A methionine on one of the target's helices, with a tyrosine two turns farther along, marks the site considered here. Its flexible, nonpolar side chain lies beneath the first helix of a 93-residue minibinder, while the binder's third helix crosses a neighboring patch of leucines bordered by charged residues. The target is a bacterial protein containing a response regulatory domain.

The target sequence: MTGAIERYDLRPLKILVIDDEPAMTEVLKGILTRCGVGEVKTSGDAAMAFEQMRYGVPDIIIVDWEMEPLDGGDFLRLVRNDNRFVEREIGLFIITGFPEEWRVNQAIRAGADDFIAKPVSTTGVKTKLFRYIDRKRKDLQTRCLNPKYARLNSLEAHG

The starting binder: DEERDLRRFKRALRKFVRDFEDYLRDLKRNGKEPDRDDVRREFHKLARQFARDTGGTLHPSRKEILKFRARRELRRHFPGVDYRDVFFDDDDR

The two are predicted to dock like this:
């Protein structure tokens, strides 16, 4: 039970998870479901994931940096260079068990919006999703606004 | 439907990679190194087949996927070759 009303309800959010370890995609799907994310799709392969986007553009992609045969950097380049997606706001999050500074800098240069170190937690992932929406996605600030939060803050502002 | 189309894409991609890998293995068997123009011709031949196997015209995004996969195989089989020159499409602009 939460004692505080959260700013966002993530049910309208669509996330694609890309990791070549099936156990990790299941863990991430479970974590994202616990965060309240309404649509979570997974892919074990960067090429398949990129093709899968033809059937629906996600709001956020969480992609493992270390994958074969195409890695997270290859995937980011595919997305950022595609005219279908280059003008659409898609949050690009890199996840890795190897969070050295030079890897983080590589991910940022490739166009990543945030970075998640393994092991992952529900609280950690939710915090990063909320911060991303707050800082960069006004469209999602509206779509995901929790009506209970909006009501409470309206009462406090007038009260 | 999406799942059927993705299975078809996956199958076609596997075939593309296998055929390109077979081409590279044949080069090795004959003591040859990859030539830029020959690799580009083989890539385009296999890309056209991939397009037919997946329902027609090859969208540029799918072509990029094929280029990344072909470069990966080239790196595996011929690690001393400069991969940027060998299978980039010249956007002969």
């Amino acid at each position: 039970m939460t004692g505080a009303i959260e700013r966002y309800d993530l049910r309208p959010l669509k996330i694609l998870v890309i990791d070549d370890e099936p156990a990790m995609t299941e863990v991430l799907k479970g974590i994202l479901t616990r965060c309240g994310v309404g649509e979570v799709k997974t892919s074990g392969d960067a090429a398949m994931a990129f093709e899968q986007m033809r059937y629906g553009v996600p709001d956020i992609i969480i992609v493992d940096w270390e994958m074969e045969p195409l890695d997270g950097g290859d995937f980011l380049r595919l997305v950022r260079n595609d005219n279908r997606f280059v003008e659409r706001e898609i949050g690009l999050f890199i996840i890795t068990g190897f969070p050295e500074e030079w890897r983080v800098n590589q991910a940022i240069r490739a166009g990543a919006d945030d970075f998640i170190a393994k092991p992952v937690s529900t609280t950690g992932v939710k915090t990063k999703l909320f911060r991303y929406i707050d800082r960069k996605r006004k469209d999602l600030q509206t779509r995901c606004l929790n009506p209970k939060y909006a009501r409470l803050n309206s009462l406090e502002a007038h009260g | 439907d999406e799942e059927r189309d993705l299975r078809r894409f996956k199958r076609a991609l596997r075939k593309f990679v296998r055929d390109f890998e077979d081409y590279l293995r044949d080069l090795k068997r004959n003591g040859k190194e990859p030539d830029r123009d020959d690799v580009r011709r083989e890539f385009h031949k296999l890309a056209r087949q991939f397009a037919r196997d997946t329902g027609g015209t090859l969208h540029p995004s799918r072509k990029e996927i094929l280029k990344f996969r072909a470069r990966r195989e080239l790196r595996r089989h011929f690690p001393g070759v400069d991969y940027r020159d060998v299978f980039f499409d010249d956007d002969d602009r």

All structures and binding effects described here are computed, and however plausible, they have not been measured. Each variant carries a single replacement and is compared with the baseline, meaning the best design up to that point.

The first replacement is E2P, at the start of the binder's first helix, where E2 forms a salt bridge with the target's K41 and rests against its Y55. The change is predicted to hurt binding severely. The variant has no reliably modelled position on the target. Proline cannot keep the salt bridge, and it constrains the backbone, so it may remove support that this design depends on, although the cause is uncertain.

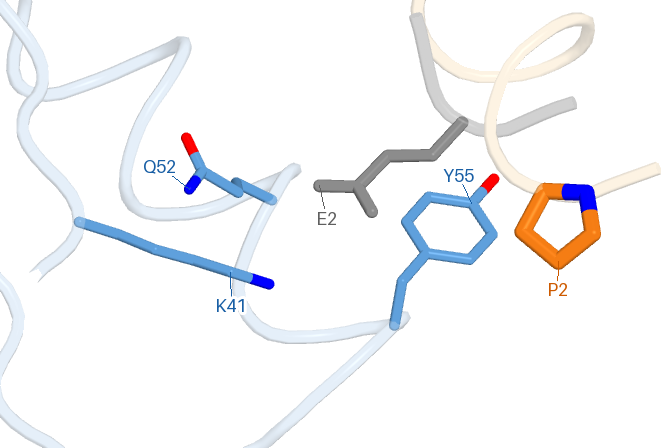
E2P beside the target's K41, Q52 and Y55, with the old side chain in gray, the new one in orange and target residues in blue. Here and below, any dashes link polar atoms that lie close in one sampled model; some don't hold up in repeat predictions, and the text doesn't count them.

Two turns along the same helix, F9S replaces a phenylalanine that lies against the target's M48 and E51. It counts as a heavy loss for predicted binding. No convincing arrangement of the complex emerges. An aromatic ring offers a broad surface to methionine and to the nonpolar stem of glutamate, and a small, polar serine probably leaves that surface uncovered.

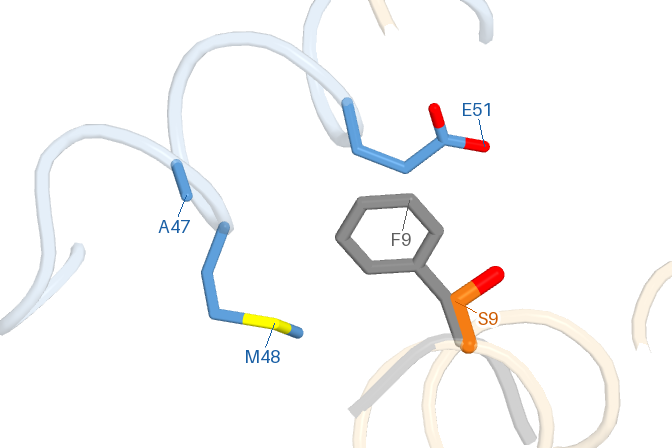
F9S laid onto the baseline's pose, with the target's A47, M48 and E51.

L6F concerns a binder leucine nestled among the target's M48, E51, Q52 and Y55. Built into the baseline, it greatly loosens modelled binding. Again the binder cannot be placed with confidence. Since phenylalanine is also hydrophobic, the likely difficulty is shape: a large, rigid ring may not fit the space that a branched leucine fills.

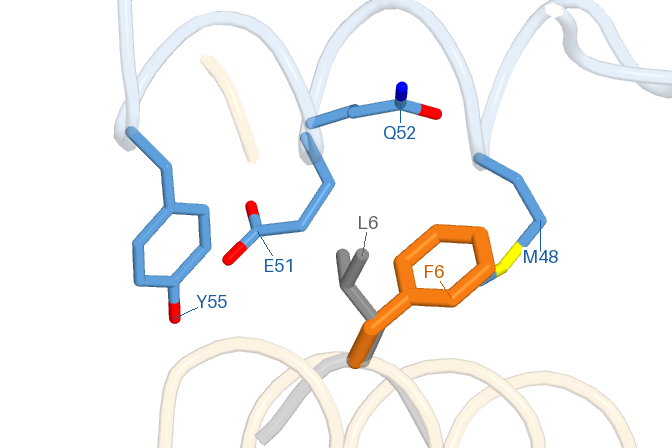
L6F laid onto the baseline's pose, with the target's M48, E51, Q52 and Y55.

K10Q removes the charge from a lysine in the first helix that leans on the target's M48. The predicted interface is about as good as the baseline's. Glutamine touches M48 as well, which suggests that the contact comes from the carbon portion of the side chain and owes little to the charged tip.

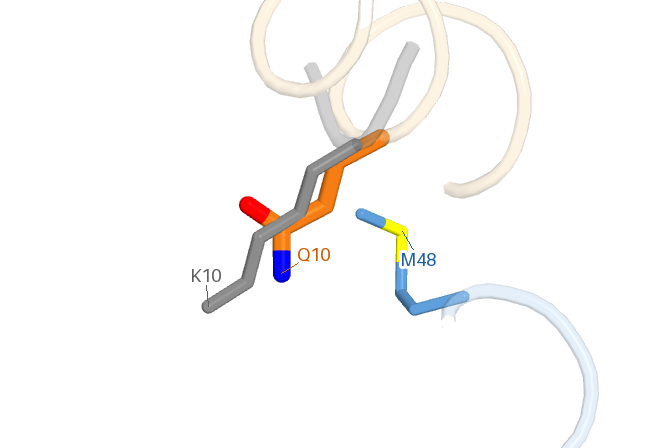
K10Q next to the target's M48.

On the binder's third helix, R72A shortens an arginine that pairs with the target's E68 and lies against P69, both in a loop. Computed affinity would seem to stay about where it was. Alanine makes no persistent contact with the target, so the salt bridge appears dispensable. Ion pairs at the rim of an interface often contribute little, because water solvates the separated charges well.

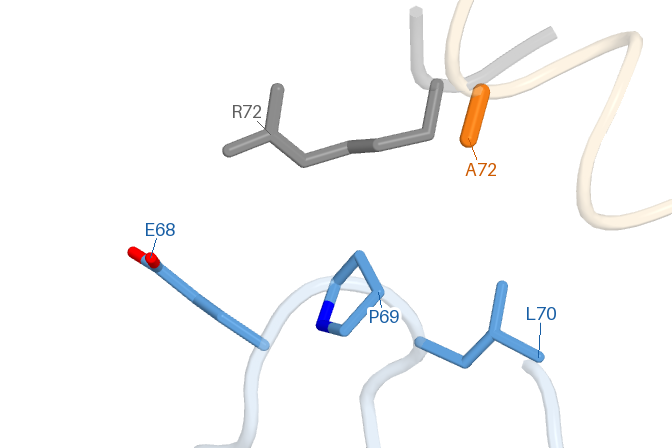
R72A with the target's E68, P69 and L70.

H59Q falls in the binder loop leading into the third helix, where the histidine touches the target's R84. Predicted binding holds. The glutamine instead forms a hydrogen bond with the target's R54. One peripheral contact has apparently been traded for another of similar worth, and the starting design remains the baseline.

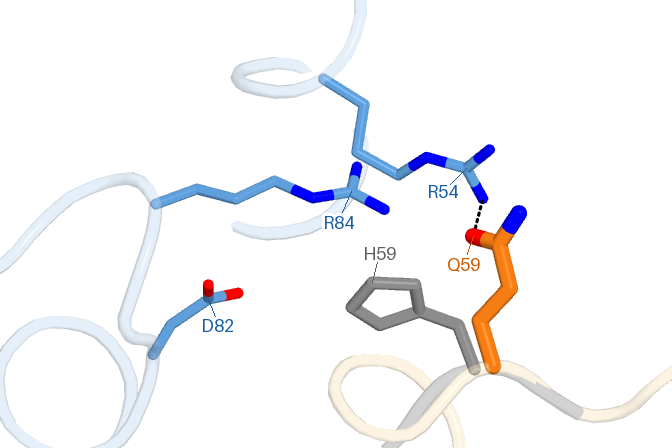
H59Q among the target's R54, D82 and R84.

F68L changes a ring in the middle of the binder's third helix that presses on the target's L70, D74 and L78. It is predicted to help binding greatly, and the variant becomes the baseline. Leucine keeps L70 and L78 and touches R77 in place of D74, while the binder's H59 loses its contact with R84. A smaller, branched side chain probably meshes better with the target's leucines, and it no longer holds a nonpolar ring against an aspartate that prefers water.

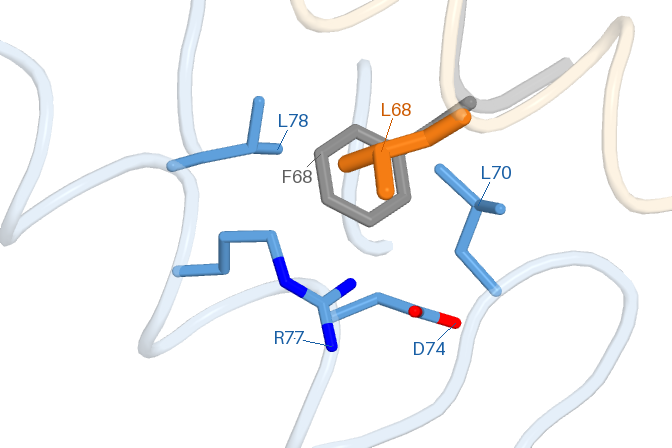
F68L with the target's L70, D74, R77 and L78.

One turn earlier, I65Q replaces a binder isoleucine that, in this baseline, sits against the target's F50 and L78. In the predictions it is a serious loss for binding. The variant finds no dependable placement. Glutamine's amide needs hydrogen-bond partners, which phenylalanine and leucine side chains do not readily supply, so burying it here is probably costly.

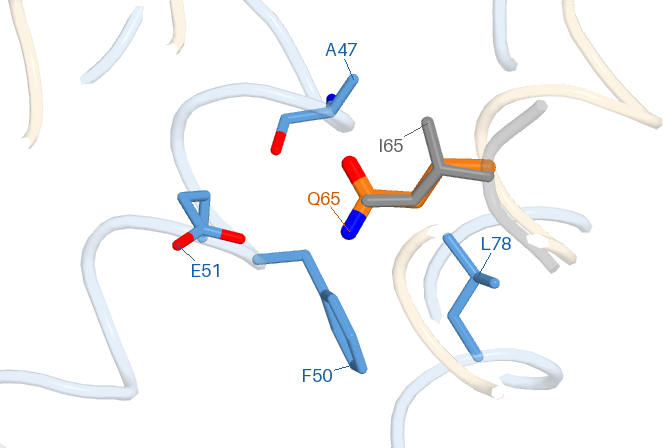
I65Q with the target's A47, F50, E51 and L78.

R14K exchanges one basic residue for another in the binder's first helix, at a position with no lasting target contact. Introduced into the baseline, it preserves modelled binding. Lysine also stays clear of the target, and a conservative change away from the interface presumably has little to disturb.

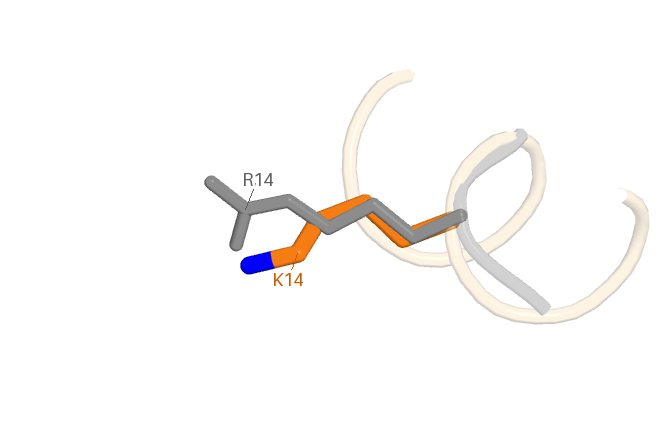
R14K, with no target residue close enough to be drawn.

L6R returns to the binder leucine surrounded by the target's M48, E51, Q52 and Y55. The predicted interface is far worse than the baseline's. No well-defined complex results, even though E51 might seem to offer arginine a partner. Together with L6F, this suggests a snug site that wants a compact nonpolar group and accommodates neither a ring nor a long, charged chain.

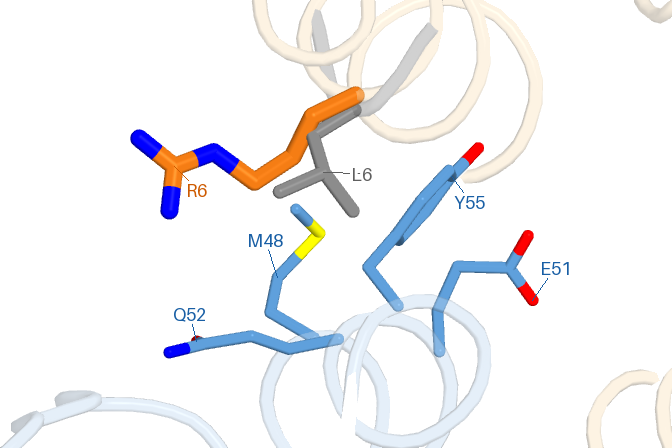
L6R laid onto the baseline's pose, with the target's M48, E51, Q52 and Y55.

K10A trims the binder lysine beside the target's M48 to a methyl group. It appears to leave predicted affinity essentially unchanged. Even alanine reaches M48. With lysine, glutamine and alanine all comparable, the useful contact is probably made close to the backbone.

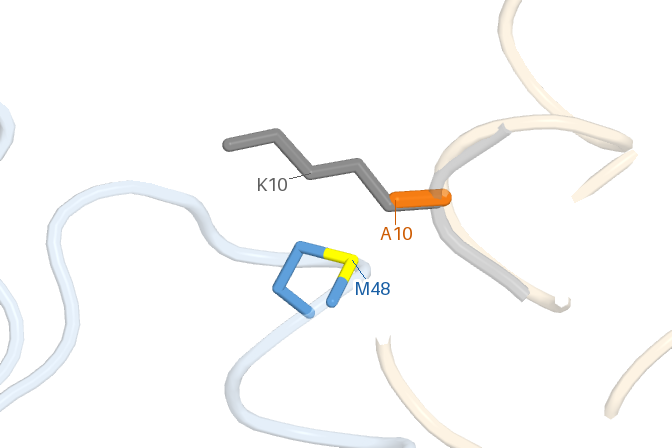
K10A next to the target's M48.

L68N puts an amide in place of the binder leucine that now meets the target's L70, R77 and L78. Modelled binding worsens sharply. Asparagine retains only L70, and other binder residues adjust: I65 gains contact with L70, R69 loses it, and H59 returns to R84. Because asparagine resembles leucine in outline, polarity is the likelier problem. The variants at this position point to a need for hydrophobic character as well as moderate size.

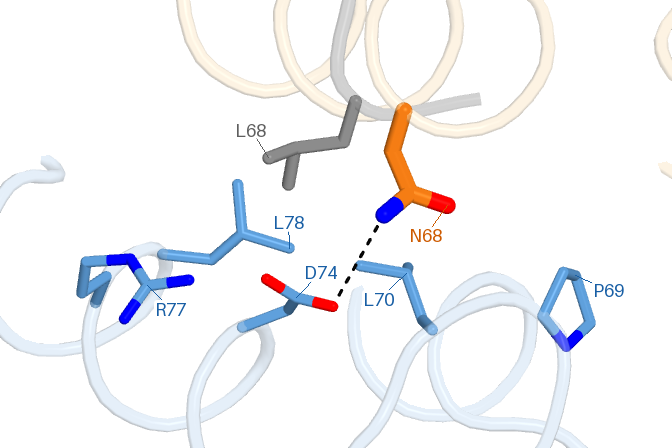
L68N with the target's P69, L70, D74, R77 and L78.

F9E places a carboxylate where the binder's phenylalanine covers the target's M48 and E51. It is expected to hurt binding badly. The binder's position on the target becomes uncertain. Repulsion from E51 may contribute, but uncharged serine also fares poorly here, so the shared explanation is probably loss of the ring's nonpolar surface.

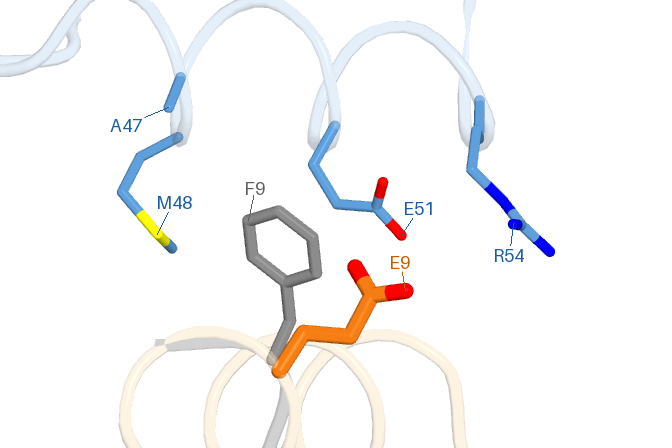
F9E laid onto the baseline's pose, with the target's A47, M48, E51 and R54.

R62K alters an arginine early in the binder's third helix that forms a salt bridge with the target's E51 and lies near the like-charged R54. It ranks as a large loss for predicted binding. Lysine keeps both the salt bridge and the proximity to R54, so the contacts do not explain the result. Arginine's flat guanidinium group may offer a reach or hydrogen-bond geometry that lysine lacks, but that is conjecture.

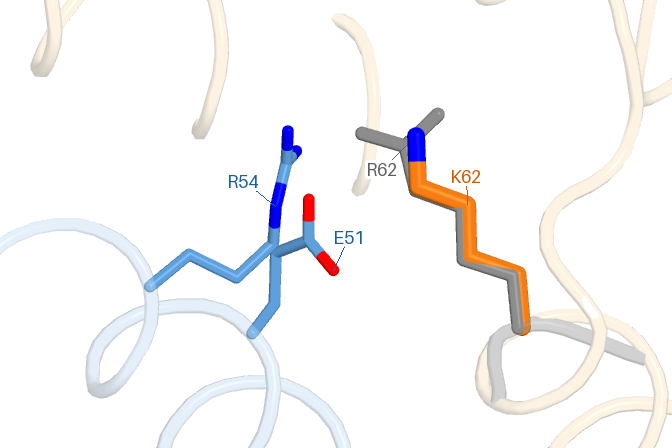
R62K with the target's E51 and R54.

E64L replaces a glutamate of the binder's third helix that lies against the target's L78. Added to the baseline, it tightens modelled binding, by a clear though smaller margin than F68L, and it is carried forward. Leucine touches both L78 and N81, and the binder's F88, in the tail, comes to rest on the target's R77. The likely benefit is that L78 now has a nonpolar neighbor in place of a charge, extending the cluster formed by the binder's I65 and L68.

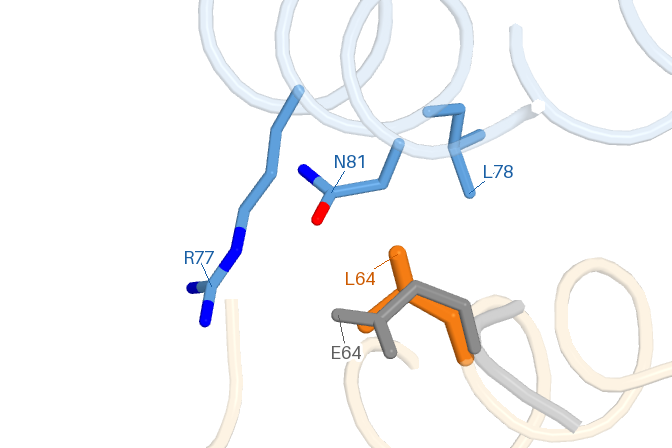
E64L with the target's R77, L78 and N81.

E2P is now made in the baseline carrying F68L and E64L, where the binder's E2 rests on the target's Y55 but has no salt bridge to K41. The predicted interface is about equal to the baseline's, which stays in place. Proline keeps the Y55 contact, and the binder's S61 gains one with the target's D82. Proline is often tolerated in the first turn of a helix, and here there is no salt bridge to lose. The improved third helix may also hold the complex well enough to absorb a change that the starting design could not.

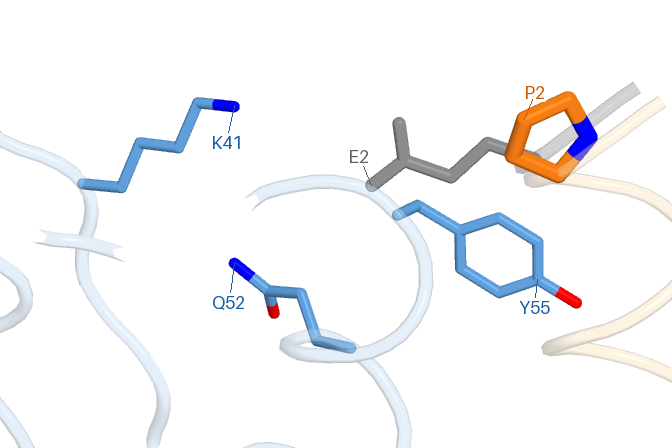
E2P in the later baseline, with the target's K41, Q52 and Y55.

The best design overall combines F68L and E64L. It is predicted to bind far better than the starting design, with a confidently modelled interface.

Its sequence: DEERDLRRFKRALRKFVRDFEDYLRDLKRNGKEPDRDDVRREFHKLARQFARDTGGTLHPSRKLILKLRARRELRRHFPGVDYRDVFFDDDDR

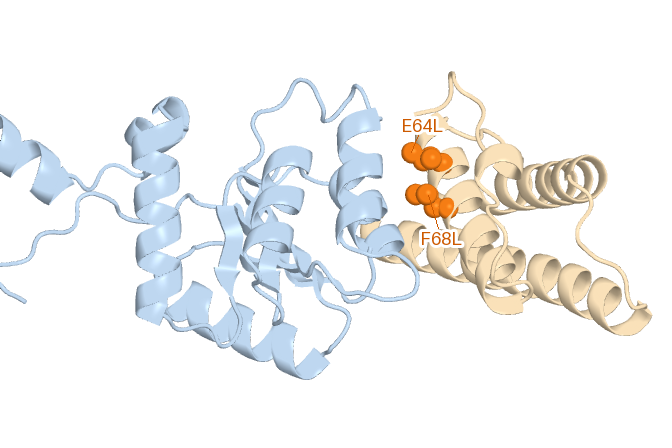
The whole final complex, with the target in pale blue, the binder in pale orange and the side chains that differ from the start as orange spheres.

For this target, the predictions favor a binder that covers two nonpolar patches with closely fitted side chains. Over the target's M48 and the helix face running to Y55, they favor leucine at binder position 6 and phenylalanine at position 9. Around the target's L70 and L78, they favor aliphatic residues: leucine at binder position 64, isoleucine at 65 and leucine at 68. Between the patches, the target's E51 is better served by arginine than by lysine at binder position 62.

The margins allow more freedom. Binder positions 10, 14, 59 and 72 accept the replacements tried with little predicted effect, while proline at position 2 is tolerated only in the improved design. The changes to avoid are polar or charged side chains at binder positions 6, 9, 65 and 68, and phenylalanine at 6 or 68, where the predictions prefer the more compact leucine.